# Fitting a minibinder to a Bro-N domain-containing protein

The binder covers a mostly helical surface near the N-terminus of a Bro-N domain-containing protein from Nostocales. There, hydrophobic and aromatic side chains lie among glutamates and arginines, and the 89-residue minibinder meets them with its first two helices. Nothing here comes from an assay: every structure and every effect on binding is a model's prediction.

Target sequence: MNNNQAKVYFEIHYESTVSDRTWYRIKRVIRESGLEINRENLQLIADLKRRNEYTKLSLGQVIYCYGQAQELSKKRVAFKGDVVYRELQKLCNYKAHRTTITRWFQTVPRSEGKYFDRDRCYKAEELVQVFAAACIYAQKQTANKLHTSRSH

Starting binder: GLSPEERRRIGIRMFRGYKRQVRRLVPSLEERHAKIEALANFLVLLLTGQEGTPEFERALREFMRALADLFRHFIERLERGEPDDDDDE

A model of the two together, with the target as the first chain:
């Protein structure tokens, strides 16, 4: 995928156009975060930034959180629900309410009418967005305290 | 005619609408991803001027298959009766 195709691919998943200057900055931040410029990373970063709960963070902050989520998801092939729940609590310094944590599982298919089940075995690939939501939540708490803003 | 930026904005709007329908009609996350990527791939090639290439023709066929299968899901939903889809978030 050439640079122009990658830019359009990102814009499609982001659901907004970006300037050439912003695109250059996005690529730089992705590389500085130890990530490759590829379809999978671009799609997931774009989706995470576009979602309402992530709009208060800069793209740089979202990319950082995605990198952390990727590292967490690689620790195991699968996670039991009670294990993943404890990891999410740790990521959020035990400040996230139970209902907030379980709501992040809306990106995972329901099992017996539930998004979250302590005894269910979740595949690591199902949990990337769950971990990313947790990292973003924790980063958002820090950003609110510091009143820090980042440019595109 | 439409400017390149207008073409991109229209393509993005079409993508948004299509993705909403895929999520509403298709229960499998893997299947959803495949259908969403079929349109994304086609749009990338269309919006970057790749008409007439073998890659474009392949992407167009893959999107047409995804769209036909999406209509199949729609018909199956009508045959079951109309479920409430308020929980699609």
């Amino acid at each position: 995928m050439n640079n122009n195709q990658a830019k359009v691919y990102f814009e499609i998943h982001y659901e907004s156009t970006v300037s050439d200057r912003t695109w250059y900055r996005i690529k730089r931040v992705i590389r500085e975060s130890g990530l490759e410029i590829n379809r999978e990373n671009l799609q997931l970063i774009a989706d995470l930034k576009r979602r309402n709960e992530y709009t208060k963070l800069s793209l740089g902050q979202v990319i950082y959180c995605y990198g952390q989520a990727q590292e967490l998801s690689k620790k195991r092939v699968a996670f039991k629900g009670d294990v993943v729940y404890r990891e999410l609590q740790k990521l959020c310094n035990y400040k996230a309410h139970r209902t907030t944590i379980t709501r992040w599982f809306q990106t995972v298919p329901r099992s017996e009418g539930k998004y979250f089940d302590r005894d269910r075995c979740y595949k690591a690939e199902e949990l990337v967005q769950v971990f990313a939501a947790a990292c973003i939540y924790a980063q958002k708490q820090t950003a609110n305290k510091l009143h820090t803003s980042r440019s595109h | 005619g439409l400017s390149p930026e207008e073409r991109r904005r229209i393509g993005i709007r079409m993508f948004r609408g299509y993705k909403r329908q895929v999520r509403r009609l298709v229960p499998s996350l893997e299947e959803r991803h495949a259908k969403i990527e079929a349109l994304a791939n086609f749009l990338v090639l269309l919006l970057t001027g790749q008409e007439g290439t073998p890659e474009f023709e392949r992407a167009l066929r893959e999107f047409m298959r995804a769209l036909a299968d999406l209509f199949r899901h729609f018909i199956e939903r009508l045959e079951r009766g109309e479920p409430d889809d308020d929980d699609d978030e």

All mutations are in the binder. Each variant is made from the running best, initially the starting design, and compared with it.

## Around the target's I12

Problem: Would the F15K+A40T+D87Y variant be expected to outcompete the running best?

Solution: No, it would be expected to lose badly. Binder F15 originally rests on target I12 and H13, A40 only grazes that patch, and D87 has no lasting contact. The variant cannot be placed reliably on the target. Replacing an aromatic ring with a charge may spoil the hydrophobic fit, though the other mutations could contribute.

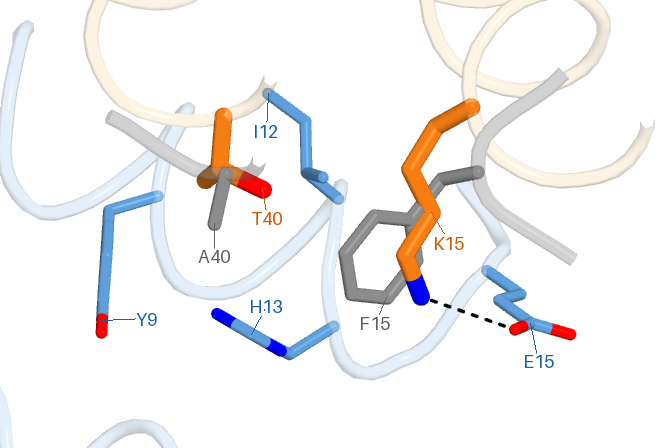
F15K+A40T near target Y9, I12, H13 and E15, with old side chains gray, new ones orange and target residues blue. Only one of the repeated predictions is pictured each time, with dashes for its possible hydrogen bonds; only those that persist from model to model count as bonds in the text.

Problem: Is the binder predicted to be worse after I12L+F15L?

Solution: Yes, it is predicted to bind far worse. The pose shifts, and binder position 12 trades target E11 and E15 for I12 while keeping S16. Position 15 keeps target I12 but loses H13. Both positions remain hydrophobic, so shape probably matters too.

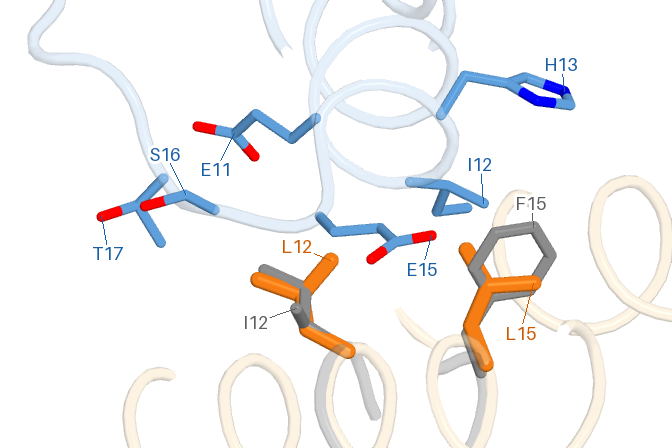
I12L+F15L near target E11, I12, H13, E15 and S16, with the old binder laid onto the new pose.

Problem: What happens to modelled binding when the binder carries R8A+L43K?

Solution: It deteriorates sharply, leaving no dependable pose. Binder R8 forms a salt bridge with target E11, despite nearby K7, and L43 lies against target I12. Alanine cannot make that bridge, and lysine is likely a poor partner for isoleucine.

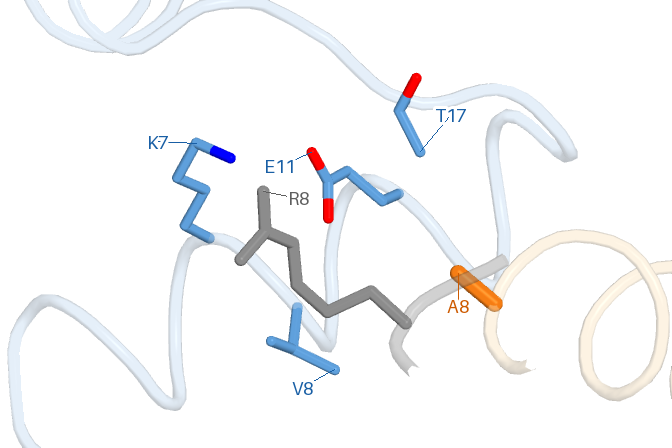
R8A beside target K7, V8, E11 and T17.

## The second helix and its surroundings

Problem: Does E37K+N41M+T48R reduce predicted affinity?

Solution: Yes, predicted affinity falls steeply, and the binder's placement becomes uncertain. In the running best, E37 hydrogen-bonds to target Y9 and H13 and pairs with R39, which also bonds to binder N41. Binder T48 nestles against target N4, Q5 and V8. Reversing a charge near R39 and removing its hydrogen-bond partner may both hurt.

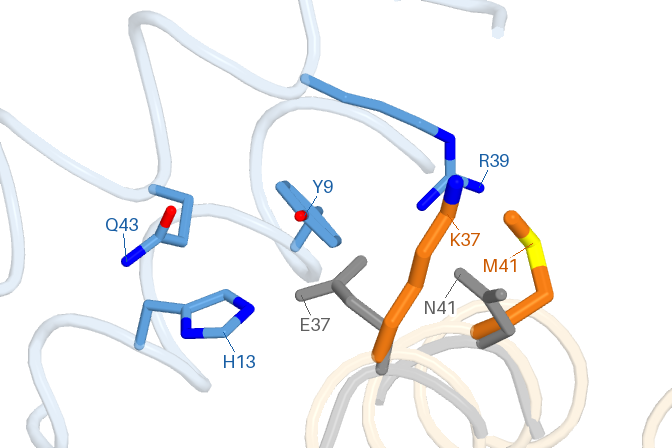
E37K+N41M, laid onto the earlier pose, near target Y9, H13, R39 and Q43.

Problem: Would K19R+A40W be expected to outcompete the running best?

Solution: No, it would be expected to fall far behind, and no convincing pose emerges. Arginine preserves the charge that binder K19 offers target E15. The likelier trouble is tryptophan crowding the space between binder position 40 and target Y9, I12 and H13.

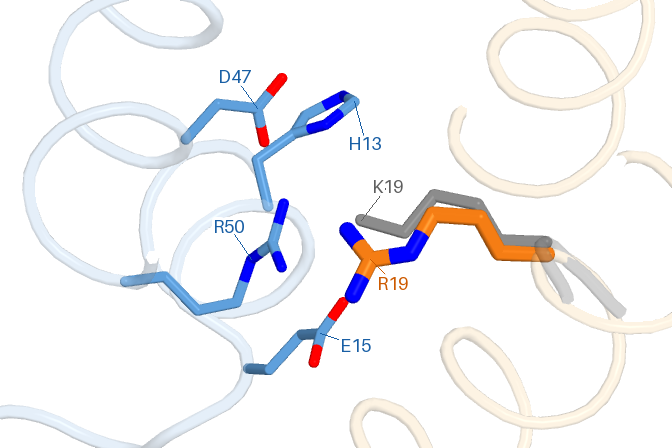
K19R, laid onto the earlier pose, near target H13, E15 and R50.

Problem: Is the binder predicted to be worse after L29Y+E30D?

Solution: No, it is predicted to bind better, and this variant becomes the running best. Binder Y29 sits against target P109, as leucine does, while position 30 has no stable contact either way. Aromatic rings often stack well on proline, but the unchanged contacts do not explain the gain.

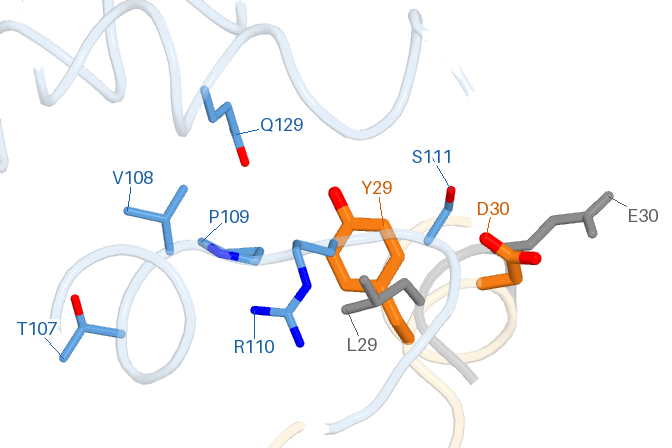
L29Y+E30D near target V108, P109 and R110.

Problem: What happens to modelled binding with K19L+E37Q+V44Y?

Solution: It deteriorates greatly, with no trustworthy pose. The binder gives up the K19 charge that pairs with target E15 and neutralizes E37, the partner of target Y9 and H13. Tyrosine may also be too large where binder V44 fits against target Q5, V8 and Y9.

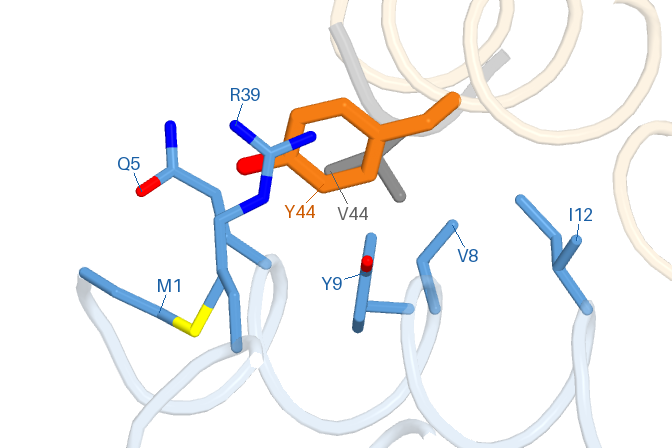
V44Y near target Q5, V8, Y9 and R39.

Problem: Does I36L+A40F reduce predicted affinity?

Solution: Yes, predicted affinity drops a long way. Binder position 36 loses its faint touch on target H13, while F40 presses against target Y9, I12, H13 and R39. Meanwhile, binder E37 loses its hydrogen bond and packing with Y9, suggesting that the new ring displaces a useful interaction.

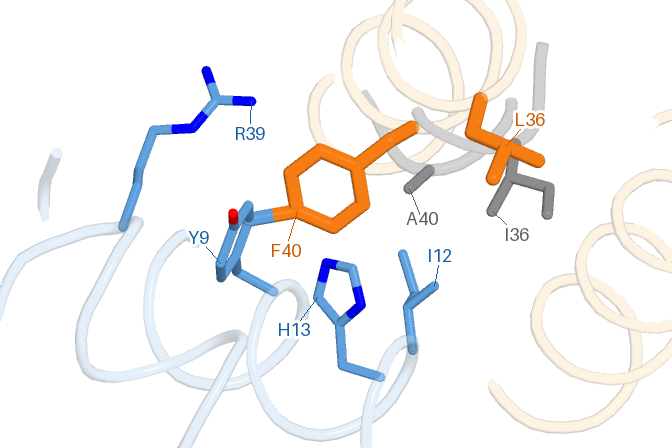
A40F+I36L near target Y9, I12, H13 and R39.

## The flanks at the target's E11 and R39

Problem: Would R8N+N41H+Q50W be expected to outcompete the running best?

Solution: No, it would be expected to lose. Binder H41 keeps the hydrogen bond to target R39 and adds packing, and W50 leans on target Q5, which glutamine only brushes. However, binder N8 offers target E11 a hydrogen bond in place of a salt bridge, a loss that may outweigh those additions.

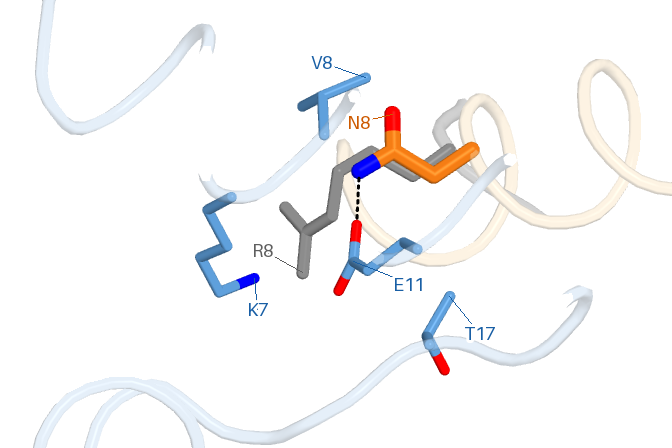
R8N beside target K7, V8, E11 and T17.

Problem: Is the binder predicted to be worse after N41Y+V44L+Q50Y?

Solution: Yes, it is predicted to bind much worse, and its position is unresolved. Larger side chains replace binder N41, bonded to target R39; V44, against target Q5, V8 and Y9; and Q50, at the edge near Q5. Crowding is a plausible cause.

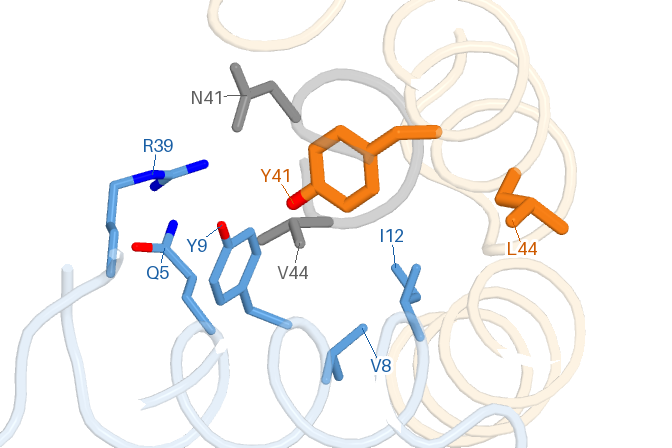
V44L+N41Y, laid onto the earlier pose, near target Q5, V8, Y9 and R39.

Problem: What happens to modelled binding with N41E+V44W+T48N?

Solution: It deteriorates severely. Binder E41 gains a salt bridge with target R39, and W44 extends its reach to target M1, I12 and R39 and hydrogen-bonds to the Q5 backbone. Yet binder N48 loses target N4 and V8, and the R16 bridge to target E15 and E37 bond to target Y9 disappear. Local bulk may be disturbing the wider fit.

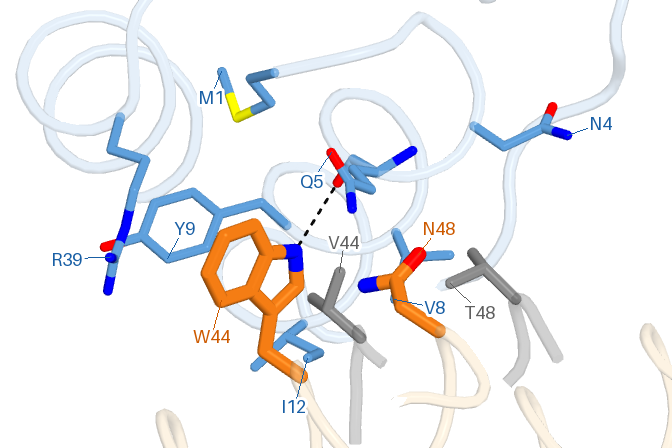
V44W+T48N near target N4, Q5, V8, Y9 and R39.

Problem: Does R8E+E37Q reduce predicted affinity?

Solution: Yes, predicted affinity decreases greatly. Binder E8 touches target T17 but puts a negative charge beside E11, where arginine makes a salt bridge. Binder Q37 still bonds to target Y9 but exchanges H13 for Q43. Repulsion is a likely contributor, though neither mutation is tried alone.

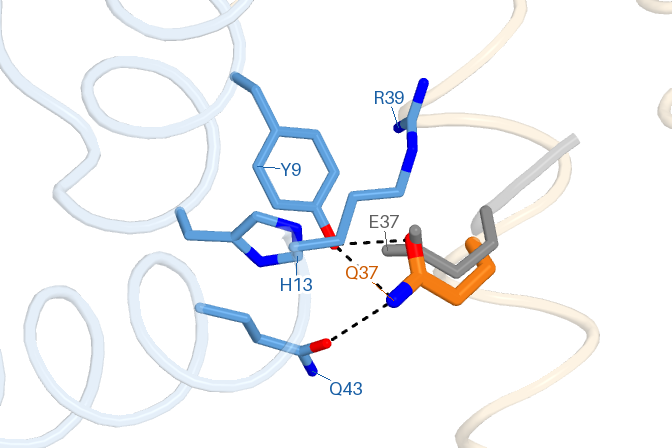
E37Q near target Y9, H13, R39 and Q43.

Problem: Would A40F+N41D be expected to outcompete the running best?

Solution: No, it would be expected to lose heavily, and it finds no reliable pose. Aspartate could in principle pair with target R39, the partner of binder N41. Phenylalanine, however, again replaces the small binder A40, so crowding against target Y9, I12 and H13 is a reasonable suspicion.

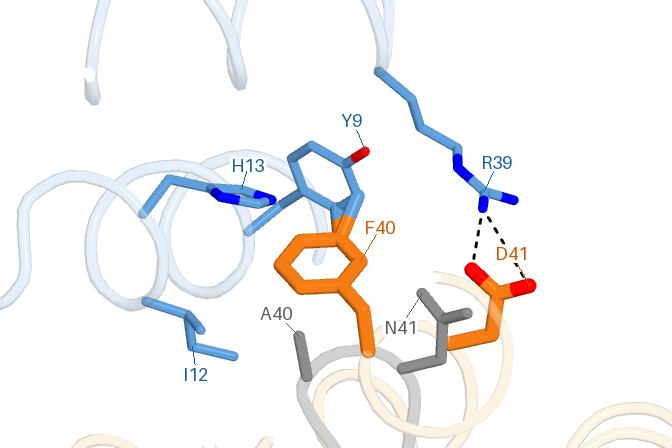
A40F+N41D near target Y9, I12, H13 and R39.

## The outskirts and the first helix

Problem: Is the binder predicted to be worse after R65A+D84V?

Solution: No, it is predicted to bind about the same, so the running best stays. Neither position, in the binder's third helix and tail, holds a contact before or after. Binder R8 loses its packing on target E11, apparently at little cost.

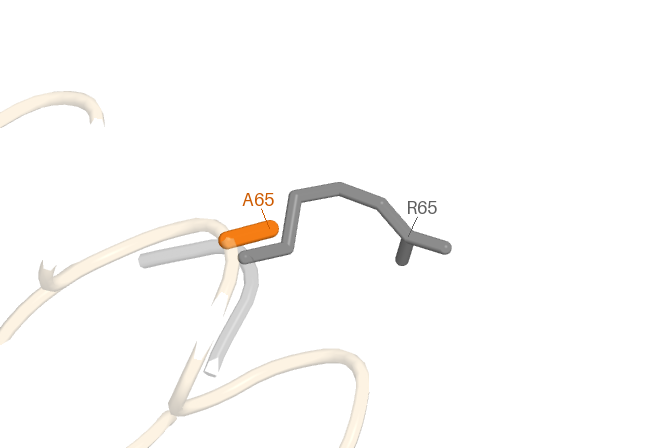
R65A, with no target residue close enough to draw.

Problem: What happens to modelled binding with F15W+V26M+I36L?

Solution: It improves, and all three mutations are carried forward. In the running best, binder F15 lies against only target I12. W15 also covers target H13 and E15, and hydrogen-bonds to E15 and the I12 backbone. Binder A40 now settles against target Y9, while M26 and L36 make no sustained contact. Tryptophan's broad ring and donor NH probably account for the gain, although it is not isolated.

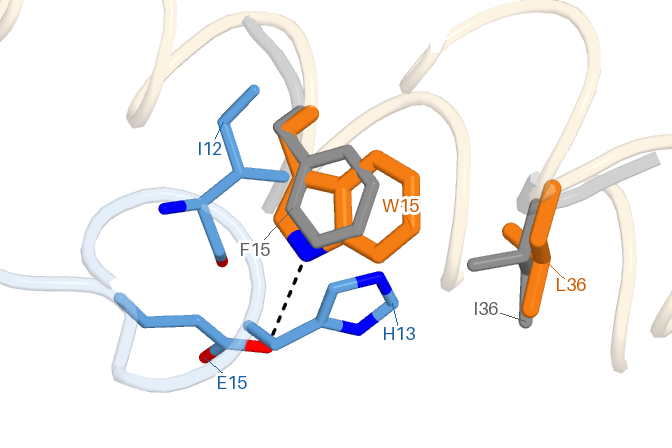
F15W+I36L near target I12, H13 and E15.

Problem: Does E5S+I12Y+Y29N reduce predicted affinity?

Solution: Yes, predicted affinity falls sharply, and the running best stays. Binder S5 loses glutamate's hydrogen bond to target T17, and N29 keeps target P109 but loses R110. Binder Y12 gains target I12 and T17 but leaves E15. The R8 bridge to target E11 and the W15 bond to target E15 also vanish, perhaps because tyrosine pushes the first helix out of place.

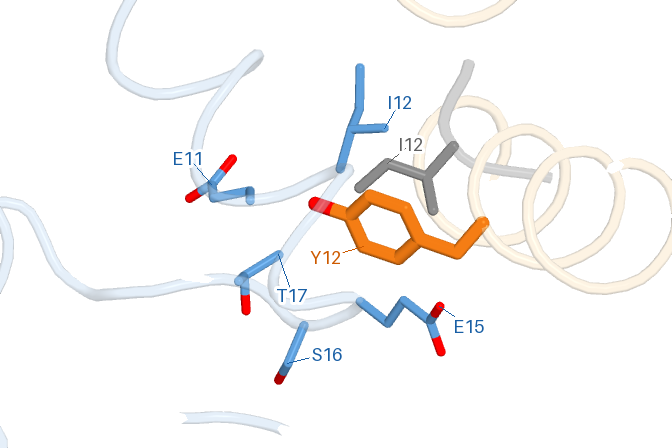
I12Y near target E11, I12, E15, S16 and T17.

## What this surface asks for

The overall best carries F15W+V26M+L29Y+E30D+I36L. It is predicted to bind far better than the start, with a confidently modelled interface.

Final binder: GLSPEERRRIGIRMWRGYKRQVRRLMPSYDERHAKLEALANFLVLLLTGQEGTPEFERALREFMRALADLFRHFIERLERGEPDDDDDE

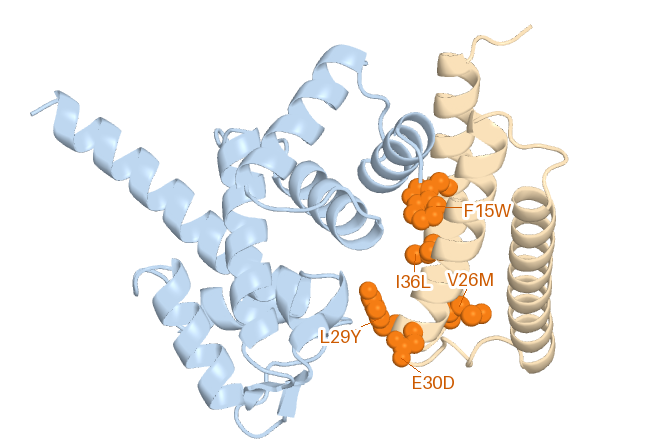
The whole final complex, with the target pale blue, the binder pale orange and side chains that differ from the start as orange spheres.

Since mutations come in groups, the preferences at single positions are inferences. The predictions favor a close hydrophobic fit over target V8, Y9 and I12, supplied by binder L43, V44 and L47, with a small A40 and with T48 at the edge. They also favor isoleucine at binder position 12, tryptophan at 15 for both packing and hydrogen bonding, and tyrosine at 29 against target P109 and R110.

Around that core, the predictions favor complementary polar groups: binder R8 for target E11, R16 and K19 for target E15, E37 for target Y9, H13 and R39, and N41 for R39. They disfavor larger side chains at binder positions 40 and 44, lysine in the hydrophobic core, and removing or reversing the charges at 8 and 37. Added contacts tend not to pay when they cost these existing interactions.